Q: The target is transcription elongation factor GreA from the Parcubacteria group: MNNSNLFTKKYLTTEGRQKAEEELYYLKTEKRPLIAEKIETAKELGDLSENAEYAEAKDEQAFVEARILELTNLIKYAEVVPHQTKVSDIVNVGSTVTIEDETGQRTYIIVGFNEANPSAGKISNESPLGQALLGRRVGEIVSFQIPSGFKKLTIIAIK

The starting design is a 63-residue minibinder: EFEFDEKKFELFLKNPDSPFFDYYYKRFAASKKGKKKFIKKAEKYFKENGKEEEFDEFYMIRG

Co-folded model of the target and the binder:
């Protein structure tokens, strides 16, 4: 039996795991019961075939159930990684990266898709910016495609 | 079937930390194809409203 599945493990920061657990708890204890109630209420009103409220509730149910499964698997199987605390000049998931472009310096934390919160400076490793930064070194000039052309930036620090 | 709604998208831009925002985005981003459609619709919104520079930032971070 090969161990290829062990080499495809997903990663979370400590904060990411906590947020995933909080979202899972909310979905299971609050959202799922509310949706079930919406569905039962729509069924009690009669014919389901033309009921927009029923159709919307079923759509929402499907999304929530898929999210619950995703979070359950993420929490069960993801490896928790610490913030990078050593001197390192290579960007990885969990890295705090300071970049510089023509508008100044900005700092981002590279995280998994579940932990993304761009408003708080947490960008997904799957985003164009995250993809462009992964594997790069301090001092490296990075250029990648954006809608208006190319974005050029320099990596100033990795923490 | 869920469709792009400019009014909901504008609420998204105003309050990106909302749990509703995560659910709205995730419905499209569940597949590579759906994510592409969402980004293309967002591009149209920004262009039609004269906010093309804001789309560059949106794309870099959320694309």
């Amino acid at each position: 039996m090969n161990n290829s599945n062990l080499f495809t493990k997903k990663y979370l920061t400590t904060e990411g795991r906590q947020k995933a657990e909080e979202e899972l708890y909310y979905l299971k204890t609050e959202k799922r019961p509310l949706i079930a109630e919406k569905i039962e209420t729509a069924k009690e009103l009669g014919d389901l075939s033309e009921n927009a409220e029923y159709a919307e509730a079923k759509d929402e149910q499907a999304f929530v159930e898929a999210r619950i499964l995703e979070l359950t698997n993420l929490i069960k199987y993801a490896e928790v990684v610490p913030h990078q605390t050593k001197v390192s000049d290579i960007v990885n998931v969990g890295s705090t990266v300071t970049i510089e472009d023509e508008t100044g310096q900005r700092t981002y934390i590279i995280v998994g898709f579940n932990e993304a919160n761009p408003s708080a400076g947490k960008i997904s490793n799957e985003s164009p910016l995250g993809q462009a930064l992964l594997g790069r070194r301090v001092g490296e000039i990075v250029s990648f495609q954006i809608p208006s052309g190319f974005k050029k930036l320099t990596i100033i620090a990795i923490k | 079937e869920f469709e792009f709604d400019e009014k909901k998208f504008e609420l998204f831009l105003k309050n990106p930390d909302s749990p509703f925002f995560d659910y709205y985005y995730k419905r499209f981003a569940a597949s590579k194809k759906g994510k592409k459609k969402f980004i293309k619709k967002a591009e149209k919104y920004f262009k039609e409203n004269g906010k093309e520079e804001e789309f560059d930032e949106f794309y870099m971070i959320r694309g």

Where do they meet?

A: The binder's fourth helix lies against a largely nonpolar target patch that includes Y108, P118, P128, L129, F144, I146 and P147. Its second helix touches target D59 and F63. All structures and binding effects here are computed predictions, not laboratory measurements.

Q: Should I prioritize the substitution D17G?

A: There is no particular reason to, as predicted binding is about unchanged. This loop aspartate only grazes target N117 and S119, so little is lost when glycine makes no lasting contact.

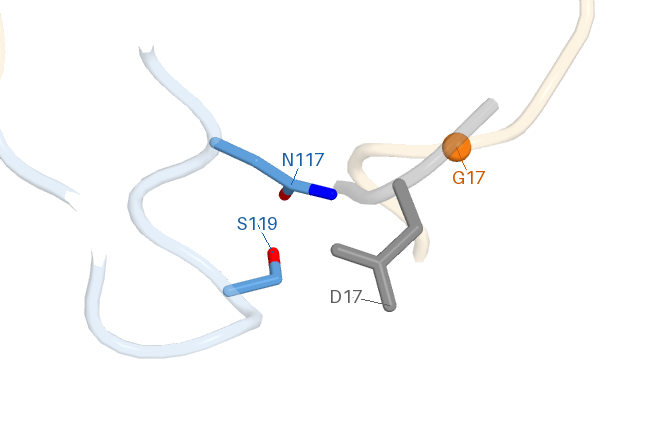
D17G near target N117 and S119, with the old side chain gray, the new orange and target residues blue. Here and below, any dashes link polar atoms that lie close in one sampled model; the text goes by what most predictions agree on, which may be fewer bonds.

Q: Is Y59R likely to strengthen binding?

A: No, it is predicted to weaken it. In the fourth helix, the tyrosine rests on target P128, I146 and P147. With arginine the binder has no reliable placement, perhaps because a charge suits that nonpolar surface poorly.

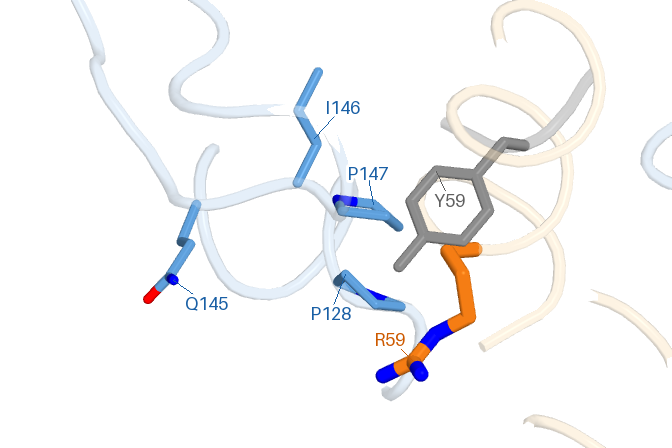
Y59R beside target P128, I146 and P147.

Q: Is the Y59N candidate going to bind worse?

A: No, about equally in the prediction. The neutral asparagine only brushes target P128 and P147, but the binder shifts and its K32 meets target F113, which may compensate. The starting sequence remains the working design.

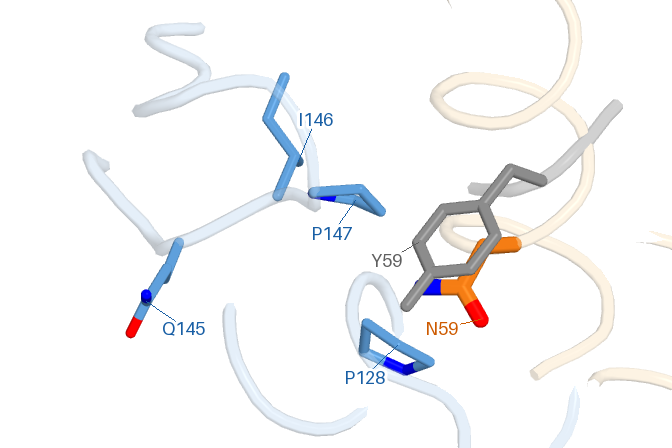
Y59N beside target P128, I146 and P147.

Q: What is the binding consequence of I61L?

A: Predicted binding is enhanced, and this becomes the working design. Leucine keeps the fourth helix's contacts with target Y108 and P118 and loses I123, while binder A29 gains target F113. Its different branching may let the binder settle better.

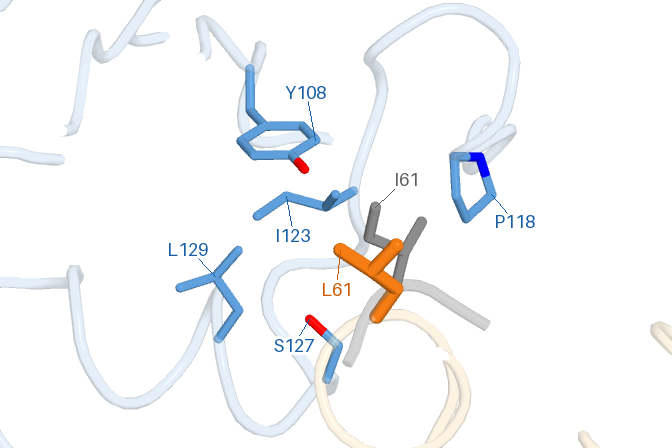
I61L among target Y108, P118 and I123.

Q: Would K35Y bind more weakly or strongly than the working design?

A: Probably neither, by the prediction. The third-helix lysine skims target E126, whereas tyrosine lies against target F113. Binder Y59 loses target I146, however, so the changes may cancel.

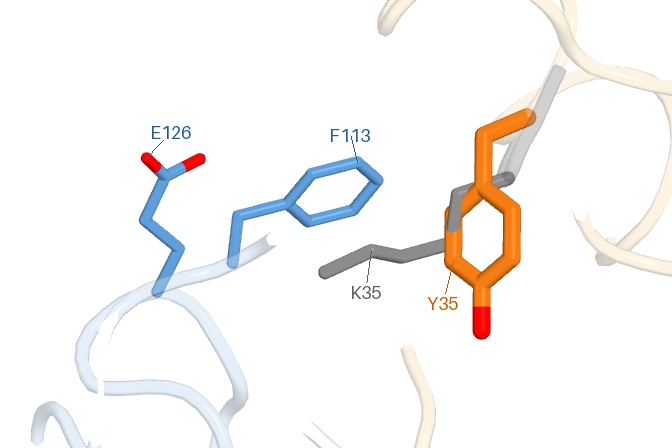
K35Y near target F113 and E126.

Q: What do you predict for target engagement with F20A?

A: Probably no change. Neither side chain at this second-helix position holds a target contact.

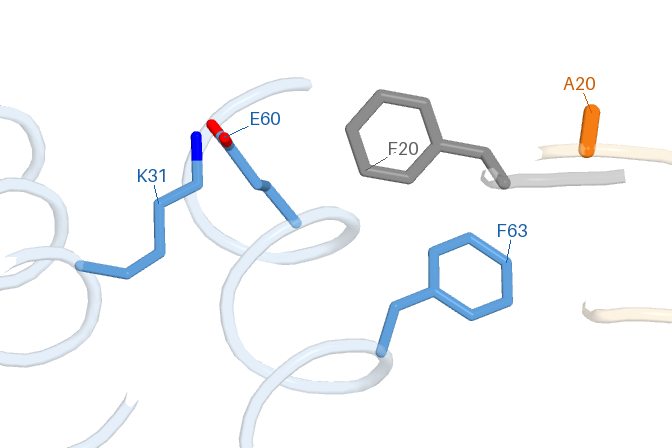
F20A with target K31, E60 and F63.

Q: Should I prioritize Y59F with R62Y?

A: Yes, predicted binding rises, and both enter the working design. Phenylalanine retains target P128, I146 and P147, tyrosine takes over arginine's contact with target P118, and binder D17 gains a hydrogen bond to target N117. Aromatic rings pack well on proline, but neither substitution can be credited alone.

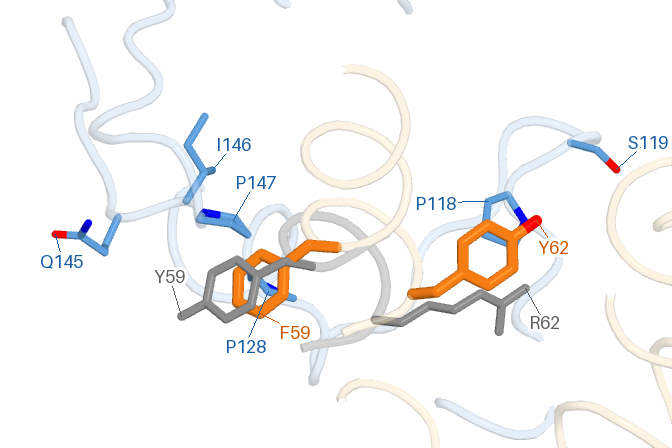
Y59F and R62Y near target P118, P128, I146 and P147.

Q: Are F21L, R27Q, E57R and F59Y together likely to strengthen binding?

A: Yes, the prediction improves, and all four are carried forward. Locally that is surprising: L21 gives up target A116 and N117, Q27 trades target F63 for a faint touch on A66, and R57 puts a like charge against target R106, replacing a salt bridge. Y59 keeps the same partners.

The binder also shifts. Its P16 and D17 lose contacts around target S119, while its D22 packs on target N117 and P118 and hydrogen-bonds to the S119 backbone. That new seating may explain the gain.

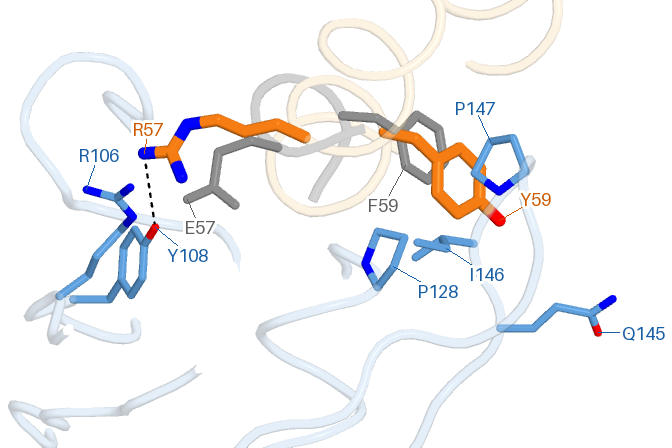
F59Y and E57R near target R106, P128, I146 and P147.

Q: Is a candidate with D22E, Q27M, A30I and K35R going to bind worse?

A: Yes, far worse in the prediction. The longer E22 keeps target N117 and a hydrogen bond to S119, but loses P118 and the S119 backbone bond. I30 leaves target F113, which binder A29 picks up. M27 packs on target F63 and A66, and R35 forms a salt bridge with target E126, yet these gains apparently cannot compensate.

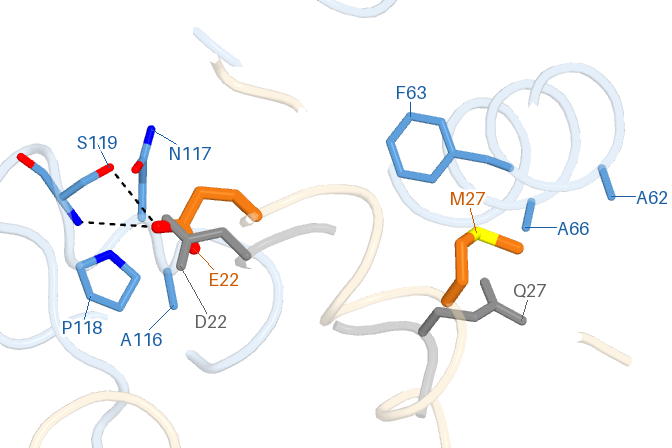
D22E and Q27M near target F63, A66, N117, P118 and S119.

Q: What is the consequence of F2I, Y25L, D56Y and L61F?

A: Greatly reduced predicted binding, with no dependable pose. The original residues contact target F63 (from F2), F113 and P118 (from Y25), I146 and S148 (from D56), and Y108 (from L61). Losing aspartate's hydrogen bonds to S148 could matter, but the effects cannot be separated.

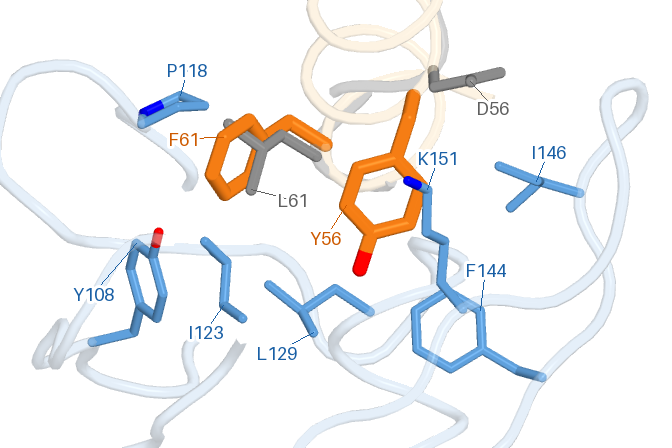
L61F and D56Y near target Y108, I146 and K151.

Q: Would Q27A bind more weakly or more strongly?

A: It is predicted to be roughly equal. The second-helix glutamine hardly reaches target A66, so alanine's lack of contact seems to cost little.

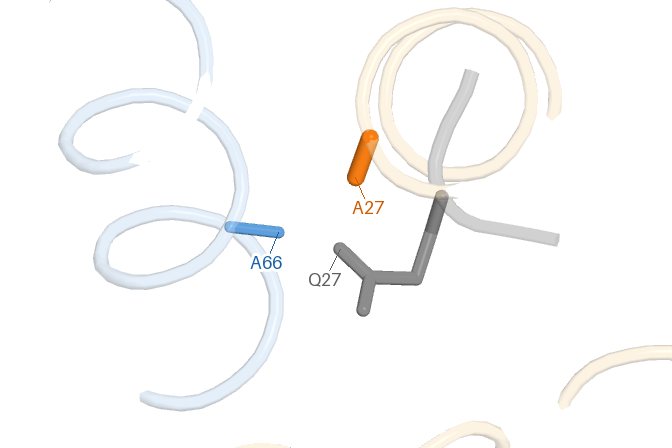
Q27A near target A66.

Q: How would S18K with M60F affect engagement?

A: Predicted engagement is much weaker, and the pose becomes uncertain. Loop residue S18 only grazes target S119. M60, however, nestles against target L129, F144 and K151, with a backbone hydrogen bond to L129. A rigid ring may not fit where flexible methionine does, though the lysine could contribute.

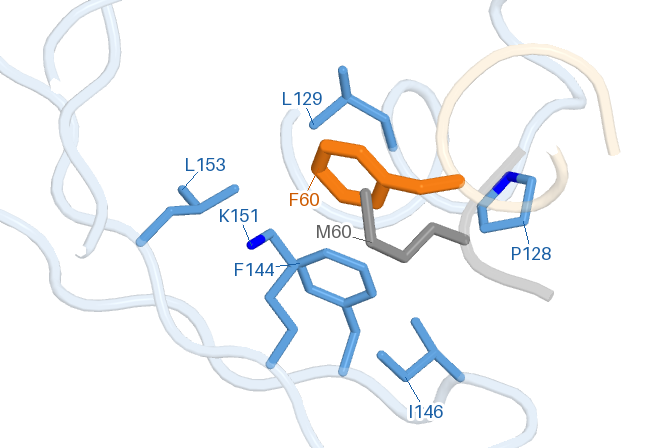
M60F among target L129, F144 and K151.

Q: Should I prioritize A30S?

A: Not especially, since predicted binding holds level. Both small side chains in this loop sit against target F113.

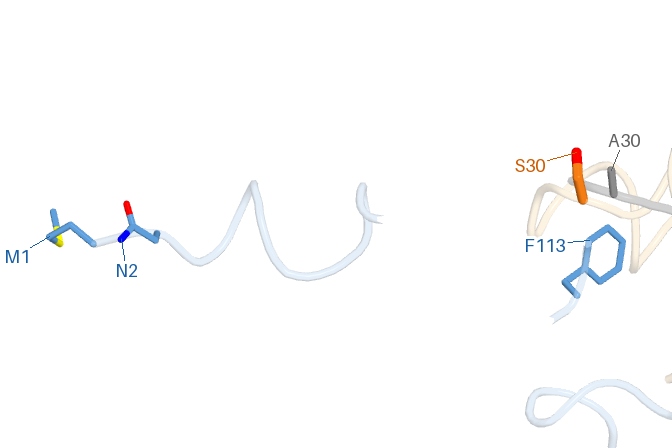
A30S beside target F113.

Q: Is M60H with Y62F likely to strengthen binding?

A: No, it is predicted to weaken it sharply, leaving no trustworthy pose. Y62, which lies on target P118, loses only a hydroxyl. I would suspect the polar histidine ring replacing methionine against target L129 and F144, though it is not isolated.

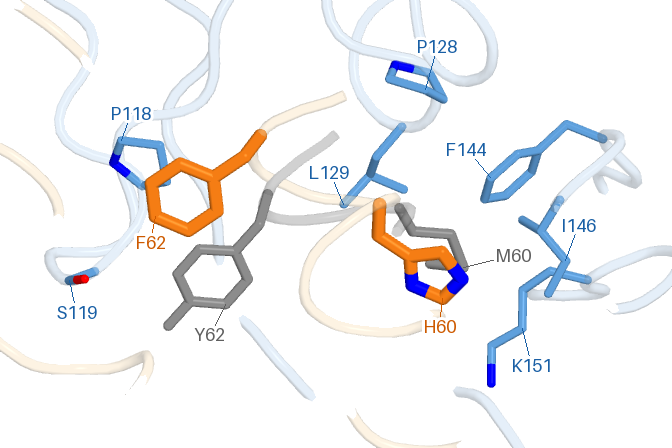
M60H and Y62F near target P118, L129 and F144.

Q: Is a candidate with Y24F, Y25L, D56N and L61R going to bind worse?

A: Yes, far worse as modelled, with no clear placement. Y24 only skims target F63, but the other substitutions remove the ring on target F113 and P118, alter the hydrogen-bonding partner of target S148, and put a charge by target Y108. Any could be responsible.

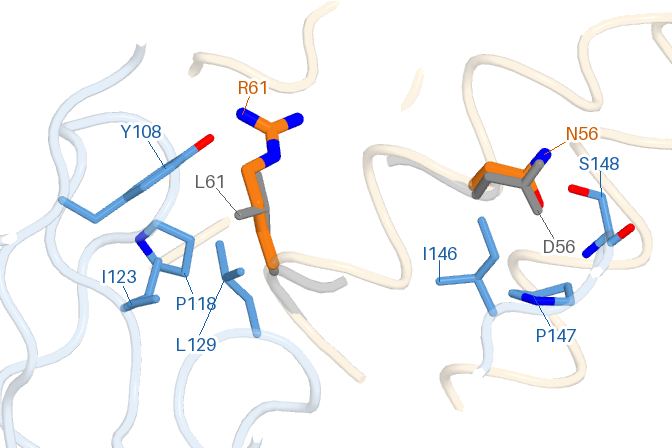
L61R and D56N, laid onto the earlier design's pose, near target Y108, I146 and S148.

Q: What follows from Y24L with S31A?

A: Strongly reduced predicted binding. Y24 loses its faint touch on target F63, and position 31 has no stable contact either way, so direct contacts explain little. Binder K26 loses target N114 and binder A30 loses target F113, suggesting an indirect disturbance.

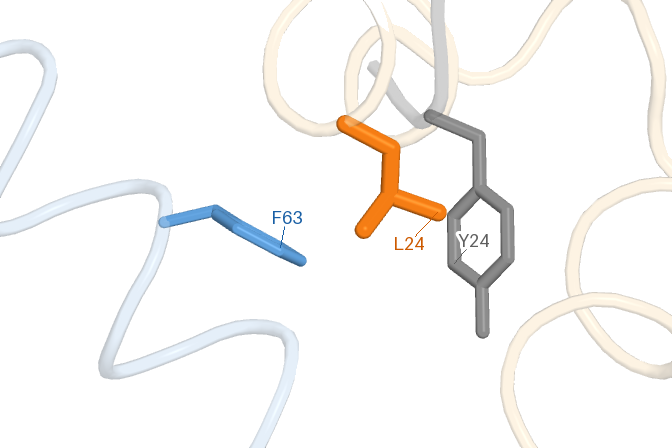
Y24L near target F63.

Q: Would F2Q, Y59S, L61A and Y62M together bind more weakly or more strongly?

A: Much more weakly, the prediction says, and no convincing pose remains. Large side chains give way to smaller or more polar ones against target F63, P128, Y108 and P118, respectively. The combined loss of nonpolar packing is a plausible cause.

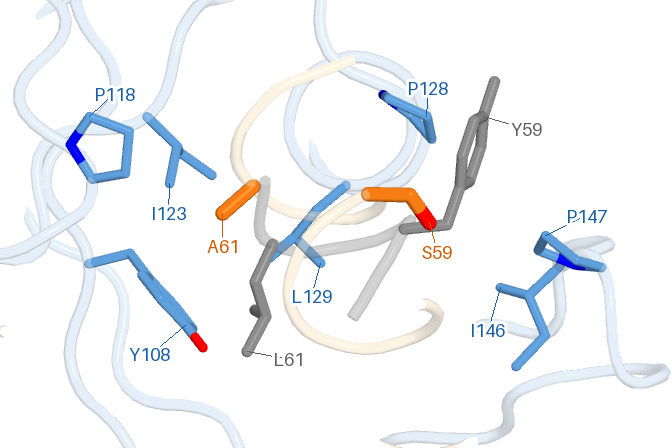
Y59S and L61A near target Y108, P128, I146 and P147.

Q: What do you predict for D22H with Y62H?

A: Far weaker predicted engagement. H62 still touches target P118. H22 keeps target N117 and bonds to the A116 backbone, but loses P118 and S119. Binder Y25 and A30 come off target F113, and Y25 off P118 too. New contacts from binder P16, D17 and K26 apparently do not make up for this.

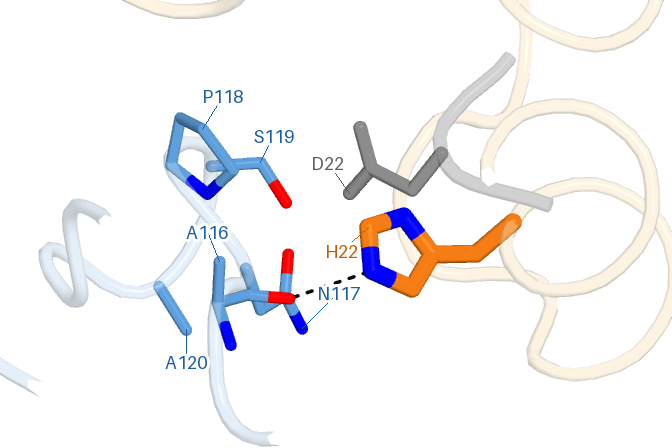
D22H near target A116, N117, P118 and S119.

Q: Which design is best overall?

A: The one carrying F21L, R27Q, E57R, I61L and R62Y, with a confident interface and far better predicted binding than the start: EFEFDEKKFELFLKNPDSPFLDYYYKQFAASKKGKKKFIKKAEKYFKENGKEEEFDRFYMLYG

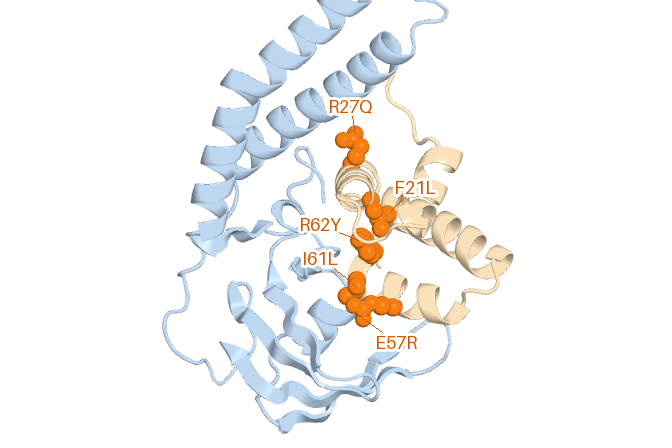
The final complex, with the target pale blue, the binder pale orange and side chains that differ from the start as orange spheres.

Q: What does this target want from a binder?

A: The predictions favor nonpolar packing from the fourth helix: flexible M60 against target L129 and F144, L61 on target Y108, and aromatic residues at 59 and 62 against target prolines, although asparagine was tolerated at 59. In the second helix, they favor Y25 on target F113 and P118, followed by a small loop residue at 30. Short aspartates at 22 and 56 hydrogen-bond to target S119 and S148.

They disfavor arginine at 59, and combinations that put rings at 60, replace D22 or D56, or change Y24 or Y25, although those warnings rest on grouped substitutions. Binder positions 17, 20, 27 and 35 each accepted a lone substitution with little predicted effect.